# Editing a nanobody against an Hpt domain

The binder covered a mostly helical surface on an Hpt domain-containing protein from an uncultured Sulfitobacter species. Two stretches of the target formed the site, mixing charged and polar side chains with hydrophobic ones.

Target sequence: MKEPLEAAPEQSAVKAFSRMAPATVAEMLTIFPEEKLVDLVRKYVTDTSERLAKITEAGAAHDAKTIGEQAHSIKGSSLVLGFTDMAELARALEHRAREGQPCDDIISQIRSELADLVTCL

Starting nanobody (VHH, 125 residues): QVQLVESGGGSVQAGGSLRLSCVASGDISSFFLVGWFRQAPGKEREGVAALIPAKGKTYYADSVKGRFTVSLDNAKNTVYLQMNSLKPEDTALYYCAADYWASFNPLNPEKYKYWGQGTQVTVSA

This is the structural model for those sequences.
């Protein structure tokens, strides 16, 4: 599979930015070239994917502490890049884990949100 | 604890078809990636097809595009590989693999943690 360094990456990058808060995109593009923002989004996706894998495994192990810690980190990085839908899901997950409430439906929603973002890149 | 079990391999003449199945012991929709890989004798394991269960997005190696189709049946917890217009160079041990991690390179076997034990496909000239 080829890296999206050719004509397709610009269309994919525009799709990913549409999932970020518009003010955040506008602000970051005053600081970074577009390709750098794409790199930051790719790193965010990679880091969030790693955390989601840990969350999925922690759910199977009934390890609410790990779920909460990973959710907290996803919330923080999501807010930085303006992925506000993901931040809300991560906040809800952190809260449910802390309260000992069922997490599977929120975890599934986070997975779906991340999958949407991956398919834009 | 994760188990993936392949079936449907066999011997077929060139031009024929086979359908491989991979049944997961857990909820297959909890994986971020599911893929099919193959390894011929003396060659490295290579990606054949992959899919993202949450979105149904599929990926194919150039050598199989238009001939192979990967699909998912969530109700049966099964991923399929439909292989049409088979060629002798498709002869290999075929593996199902899955991972909870996202990847921008879903046909790279190094990105997958969970593997089945393989099912043999043999295509005669």
């Amino acid at each position: 599979m080829k890296e999206p360094l050719e004509a397709a990456p610009e269309q994919s990058a525009v799709k990913a930015f549409s999932r970020m808060a518009p003010a955040t995109v506008a602000e970051m593009l005053t600081i970074f070239p577009e390709e750098k923002l794409v790199d930051l989004v790719r790193k965010y996706v990679t880091d969030t994917s790693e955390r989601l894998a840990k969350i999925t495994e922690a759910g199977a192990a009934h390890d609410a502490k790990t779920i909460g810690e990973q959710a907290h980190s996803i919330k923080g990085s999501s807010l930085v890049l303006g992925f506000t839908d993901m931040a809300e899901l991560a906040r809800a997950l952190e809260h449910r884990a802390r309260e000992g409430q069922p997490c599977d439906d929120i975890i599934s929603q986070i997975r779906s949100e991340l999958a949407d973002l991956v398919t834009c890149l | 604890q994760v188990q993936l079990v392949e079936s449907g391999g066999g011997s077929v003449q060139a031009g024929g078809s086979l359908r491989l199945s991979c049944v997961a012991s857990g909820d297959i929709s909890s994986f971020f990636l599911v893929g099919w890989f193959r390894q011929a004798p003396g060659k490295e394991r290579e990606g054949v097809a992959a899919l993202i269960p949450a979105k149904g997005k599929t990926y194919y190696a150039d050598s199989v595009k238009g001939r192979f189709t990967v699909s998912l049946d969530n109700a049966k917890n099964t991923v399929y590989l439909q292989m049409n217009s088979l060629k002798p160079e498709d002869t290999a041990l075929y593996y199902c693999a899955a991972d909870y991690w996202a990847s921008f390179n879903p046909l790279n076997p190094e990105k997958y943690k969970y593997w089945g034990q393989g099912t043999q496909v043999t295509v005669s000239a």

The nanobody's CDR3 loop lay mainly along target residues Arg42 to Glu57, while CDR1 and CDR2 faced Arg111 to Thr119. Numbering is sequential along each chain and follows no antibody scheme. All structures and binding changes were computed from predicted interfaces, and none was measured. Each design was made from, and compared with, the best one so far, called the parent.

## 1. Tyr59→Trp and Phe104→Trp

The predicted verdict on Tyr59→Trp with Phe104→Trp was much weaker binding. In the parent, CDR3's Phe104 rested against target Arg42, Val45 and Leu121, while CDR2's Tyr59 made no consistent contact. The edited binder could not be placed reliably. The larger indole may have crowded the Phe104 site, but the two edits could not be separated.

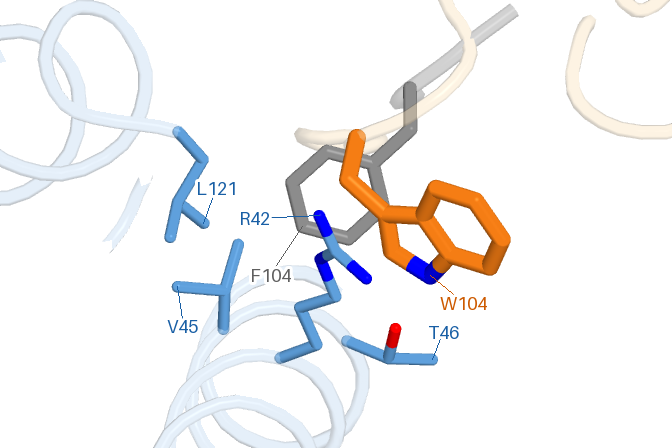
Phe104→Trp near target Arg42, Val45, Thr46 and Leu121, with the old side chain gray, the new one orange and target residues blue. Here and below, any dashes link polar atoms that lie close in one sampled model; the text counts only contacts that most of the models share.

## 2. Ala102→Leu

In silico, the Ala102→Leu variant's affinity fell far below the parent's. The backbone of this CDR3 alanine had hydrogen-bonded to target Ser49, and with leucine no dependable complex emerged. A backbone lying so close to the target may have left little room for a larger side chain.

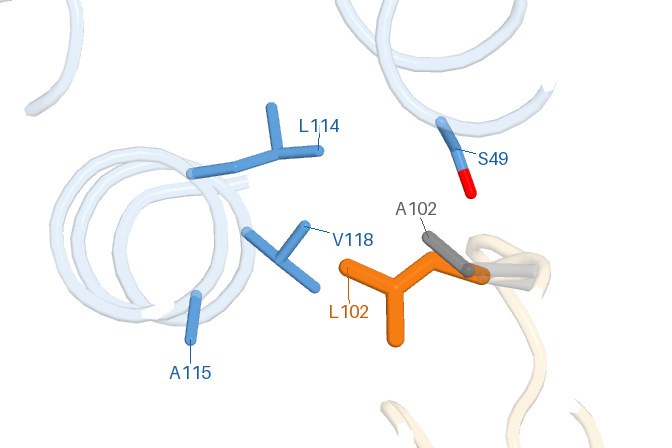
Ala102→Leu with target Ser49, Leu114, Ala115 and Val118.

## 3. Tyr114→Asn

For Tyr114→Asn, predicted affinity declined from the parent's. This CDR3 tyrosine had formed a hydrogen bond with target Glu57. Asparagine can also donate such bonds but was perhaps too short, although the variant's placement was too uncertain to tell.

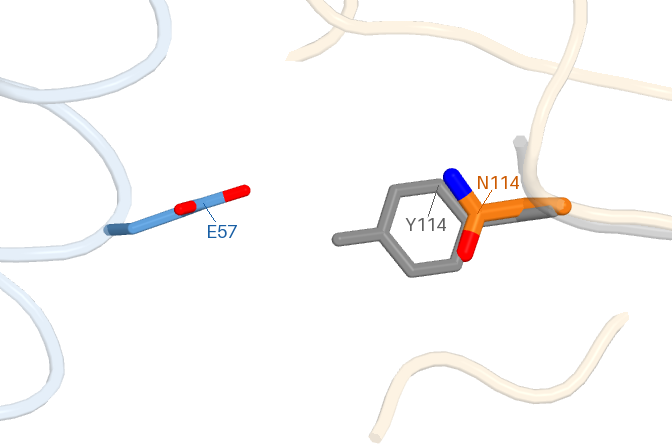
Tyr114→Asn beside target Glu57.

## 4. Phe32→Tyr

With Phe32→Tyr in place, the binder was predicted to hold the target far more loosely. The CDR1 phenylalanine had nestled against target Arg111, Leu114, Ala115 and Val118. Tyrosine gave no trustworthy binding geometry, possibly because its hydroxyl lacked space or a partner in this largely hydrophobic patch.

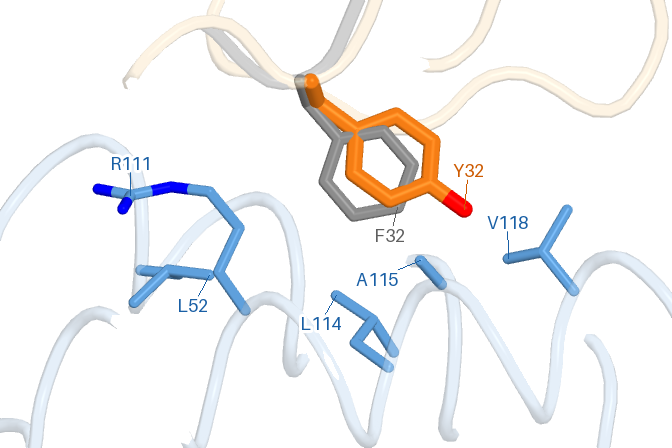
Phe32→Tyr among target Leu52, Arg111, Leu114, Ala115 and Val118.

## 5. Phe104→Tyr and Asn105→Tyr

Put simply, Phe104→Tyr with Asn105→Tyr made the modelled binder stick much less tightly. Phe104 had leaned on target Arg42, Val45 and Leu121, whereas its CDR3 neighbour Asn105 had no lasting contact. The variant's position was unresolved, and either tyrosine could have been responsible.

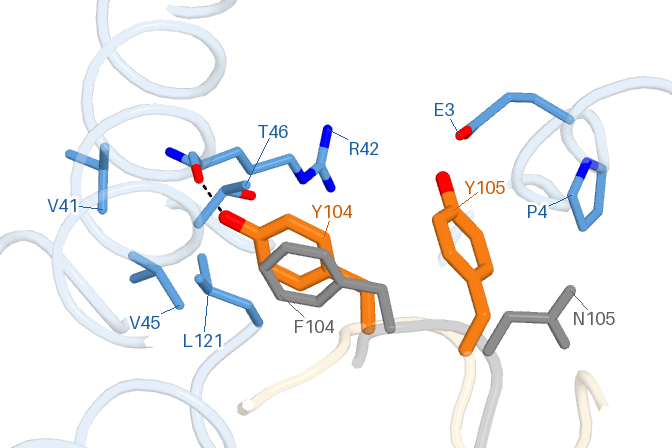
Phe104→Tyr and Asn105→Tyr near target Arg42, Val45, Thr46 and Leu121.

## 6. Ser29→Asp and Ala102→Thr

Given Ser29→Asp and Ala102→Thr, the variant was expected to fall far short of the parent in binding. CDR1's Ser29 had only grazed target Arg111, while Ala102 had made the backbone bond to target Ser49. No reliable arrangement was found. Branched threonine may have been too bulky, like leucine, though the aspartate could also have contributed.

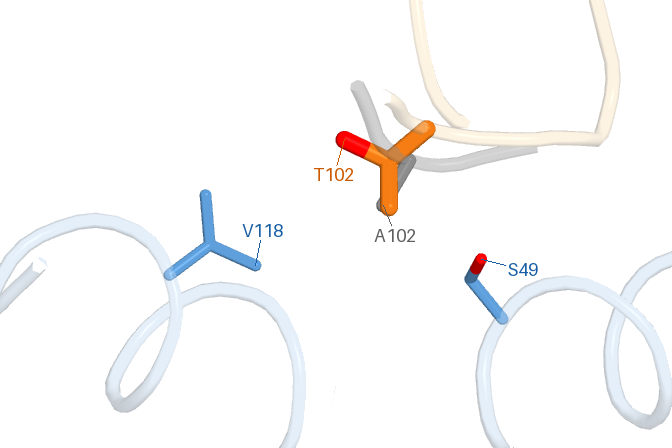
Ala102→Thr with target Ser49 and Val118.

## 7. Lys57→Ile

The computed verdict on Lys57→Ile was improved binding. The CDR2 lysine had lain against target Thr119, which isoleucine only brushed, while binder Phe104 gained contact with target Val118. Removing a charge that had no salt-bridge partner may have helped, as may the added hydrophobic contact. This design became the parent.

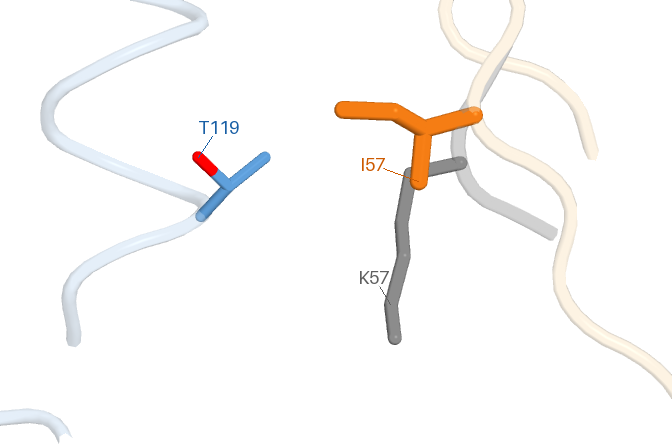
Lys57→Ile beside target Thr119.

## 8. Ile52→Val

In silico, Ile52→Val lowered affinity relative to the parent. Both side chains at this CDR2 position made only glancing contact with target Ala115. Binder Lys55 gained packing against target Asp116, but binder Trp101 lost target Ala53. These contacts did not clearly explain the decline.

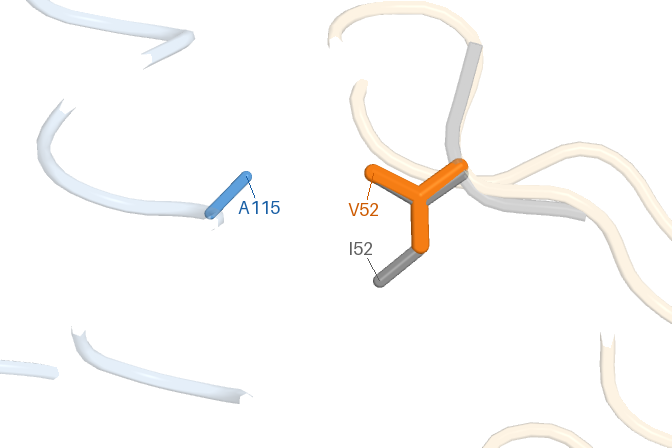
Ile52→Val beside target Ala115.

## 9. Ser30→Tyr

For Ser30→Tyr, computed affinity dropped below the parent's. The backbone hydrogen bond from this CDR1 position to target Arg111 survived, but the ring added no contact, and binder Phe104 lost target Val118. The extra bulk may have shifted how the binder sat.

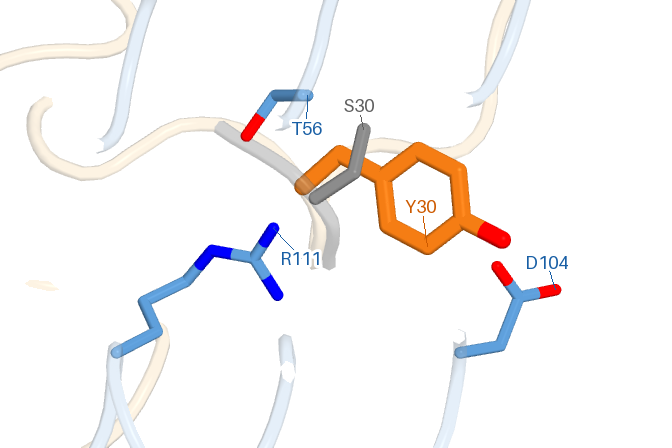
Ser30→Tyr with target Thr56, Asp104 and Arg111.

## 10. Ala102→Leu

Once Ala102→Leu was added to the Ile57 parent, predicted binding became far looser. Alanine had again made the backbone bond to target Ser49, and leucine again left the complex poorly defined. The repeat strengthened the inference that space here was tight.

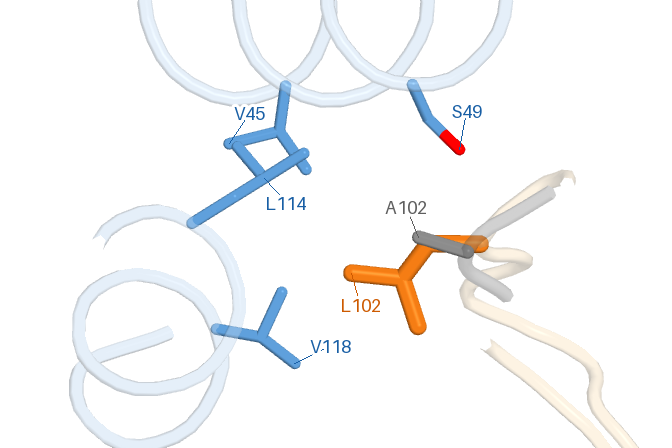
Ala102→Leu with target Val45, Ser49, Leu114 and Val118.

## 11. Tyr114→Arg

In short, Tyr114→Arg left the modelled binder sticking about as tightly as before. A salt bridge replaced tyrosine's hydrogen bond to target Glu57, while binder Phe104 lost target Val118. Arginine, unlike asparagine, apparently had the reach to stand in for tyrosine. Without a gain, it was not kept.

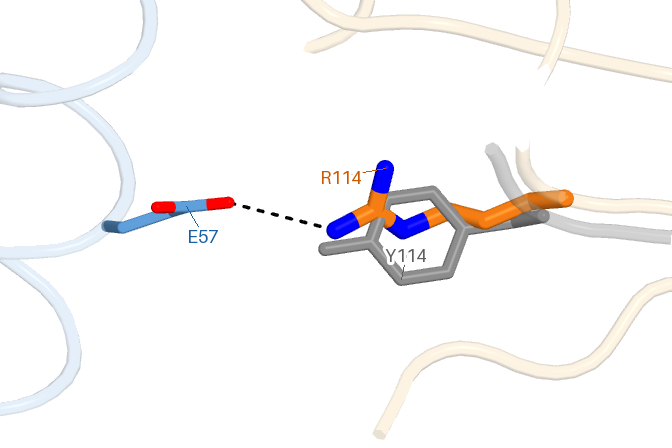
Tyr114→Arg beside target Glu57.

## 12. Phe104→Tyr

Given Phe104→Tyr alone, the variant was expected to bind less well than the parent. Phenylalanine had contacted target Leu5, Arg42, Val45, Val118 and Leu121. Tyrosine added a hydrogen bond to the Arg42 backbone but lost Leu5 and Val118, and binder Trp101 lost target Ala53. The new bond may not have repaid the cost of putting a hydroxyl among hydrophobic groups.

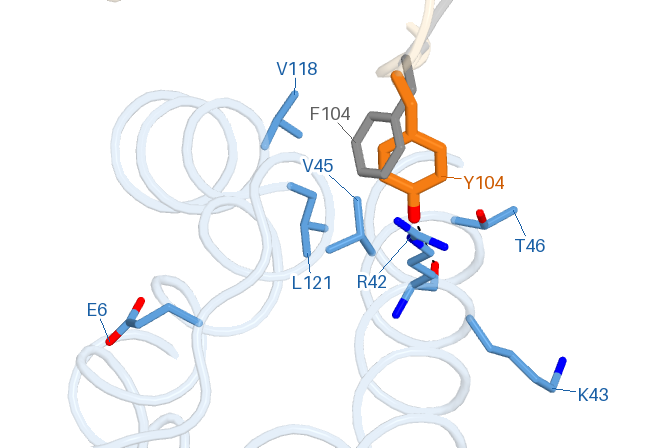
Phe104→Tyr with target Arg42, Val45, Thr46, Val118 and Leu121.

## 13. Ala54→Val and Asp99→Thr

The predicted verdict on Ala54→Val with Asp99→Thr was stronger binding. In CDR2, valine kept alanine's contact with target Arg111 and also reached Ser112. In CDR3, threonine gave up aspartate's faint contact with target Lys2. Binder Trp101 and Phe104 lost target Ala53 and Val118, respectively. Valine's wider coverage was a plausible cause of the gain, but neither edit was tried alone. Both passed into the new parent.

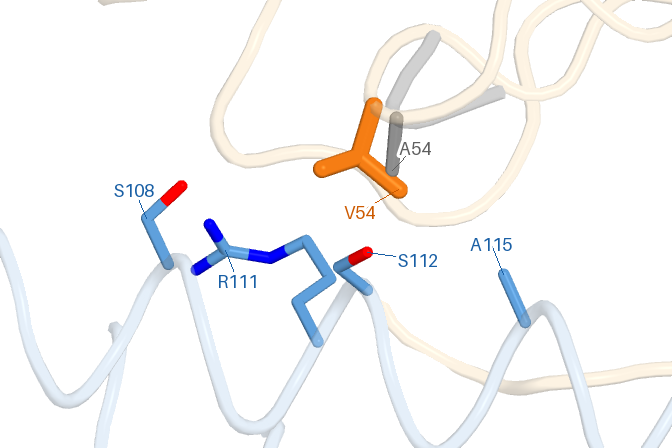
Ala54→Val with target Ser108, Arg111, Ser112 and Ala115.

## 14. Phe104→Tyr

In silico, Phe104→Tyr on this parent caused a large fall in affinity. Tyrosine retained target Arg42, Val45 and Leu121 and again bonded to the Arg42 backbone, while binder Tyr114 regained a hydrogen bond to target Glu57. The contacts alone did not account for the fall, though a cost for burying the hydroxyl would fit both single-edit results.

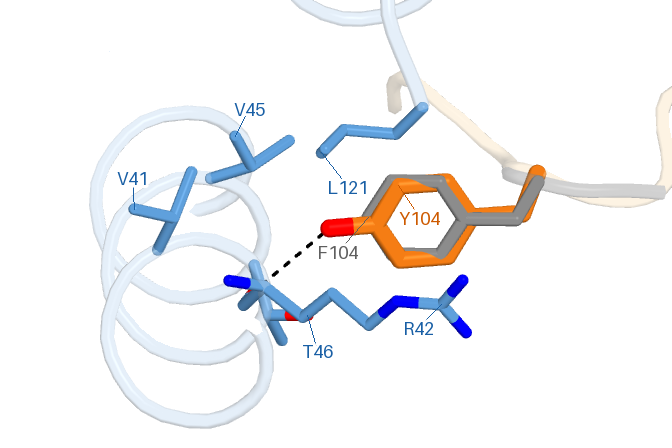
Phe104→Tyr with target Val41, Arg42, Val45, Thr46 and Leu121.

## 15. Trp101→Val

For Trp101→Val, predicted affinity improved over the parent's. The much smaller valine preserved this CDR3 position's contact with target Glu50, and binder Phe104 recovered target Val118. Shedding the indole may have let the loop settle more snugly. The edit was kept.

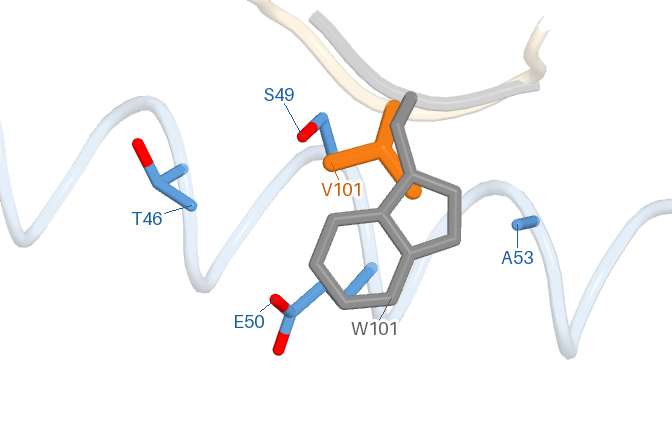
Trp101→Val with target Thr46, Ser49, Glu50 and Ala53.

## The best design

Design 15 was the best overall, carrying Ala54→Val, Lys57→Ile, Asp99→Thr and Trp101→Val. It was predicted to bind far better than the starting nanobody, with a confidently modelled interface.

Final sequence: QVQLVESGGGSVQAGGSLRLSCVASGDISSFFLVGWFRQAPGKEREGVAALIPVKGITYYADSVKGRFTVSLDNAKNTVYLQMNSLKPEDTALYYCAATYVASFNPLNPEKYKYWGQGTQVTVSA

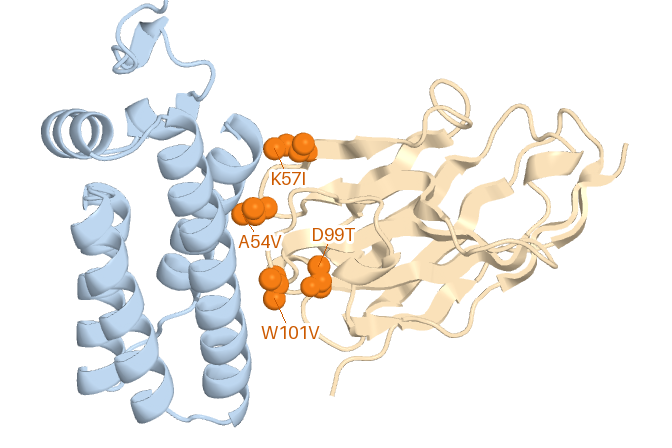
The final complex, with the target pale blue, the binder pale orange and side chains that differ from the start shown as orange spheres.

## What this target wants from a binder

The predictions favored two phenylalanines as hydrophobic anchors: binder Phe32 against target Leu114, Ala115 and Val118, and binder Phe104 against target Arg42, Val45, Val118 and Leu121. They also favored small side chains where the binder's backbone made hydrogen bonds, with Ser30 at target Arg111 and Ala102 at target Ser49.

Around these, the models preferred aliphatic side chains: binder Ile57 by target Thr119, Val101 by target Glu50 and, with credit shared with Thr99, Val54 by target Arg111 and Ser112. Binder Lys55 formed a salt bridge with target Asp116, and binder Tyr100 rested on target Ala53, but neither was varied. Binder position 114 tolerated a long hydrogen-bond donor, tyrosine or arginine, although the final design had no steady contact with target Glu57.

The predictions argued against adding a hydroxyl to either phenylalanine, even when it made a new hydrogen bond. They also disfavored bulk at binder positions 30 and 102, and shortening binder Ile52 or Tyr114.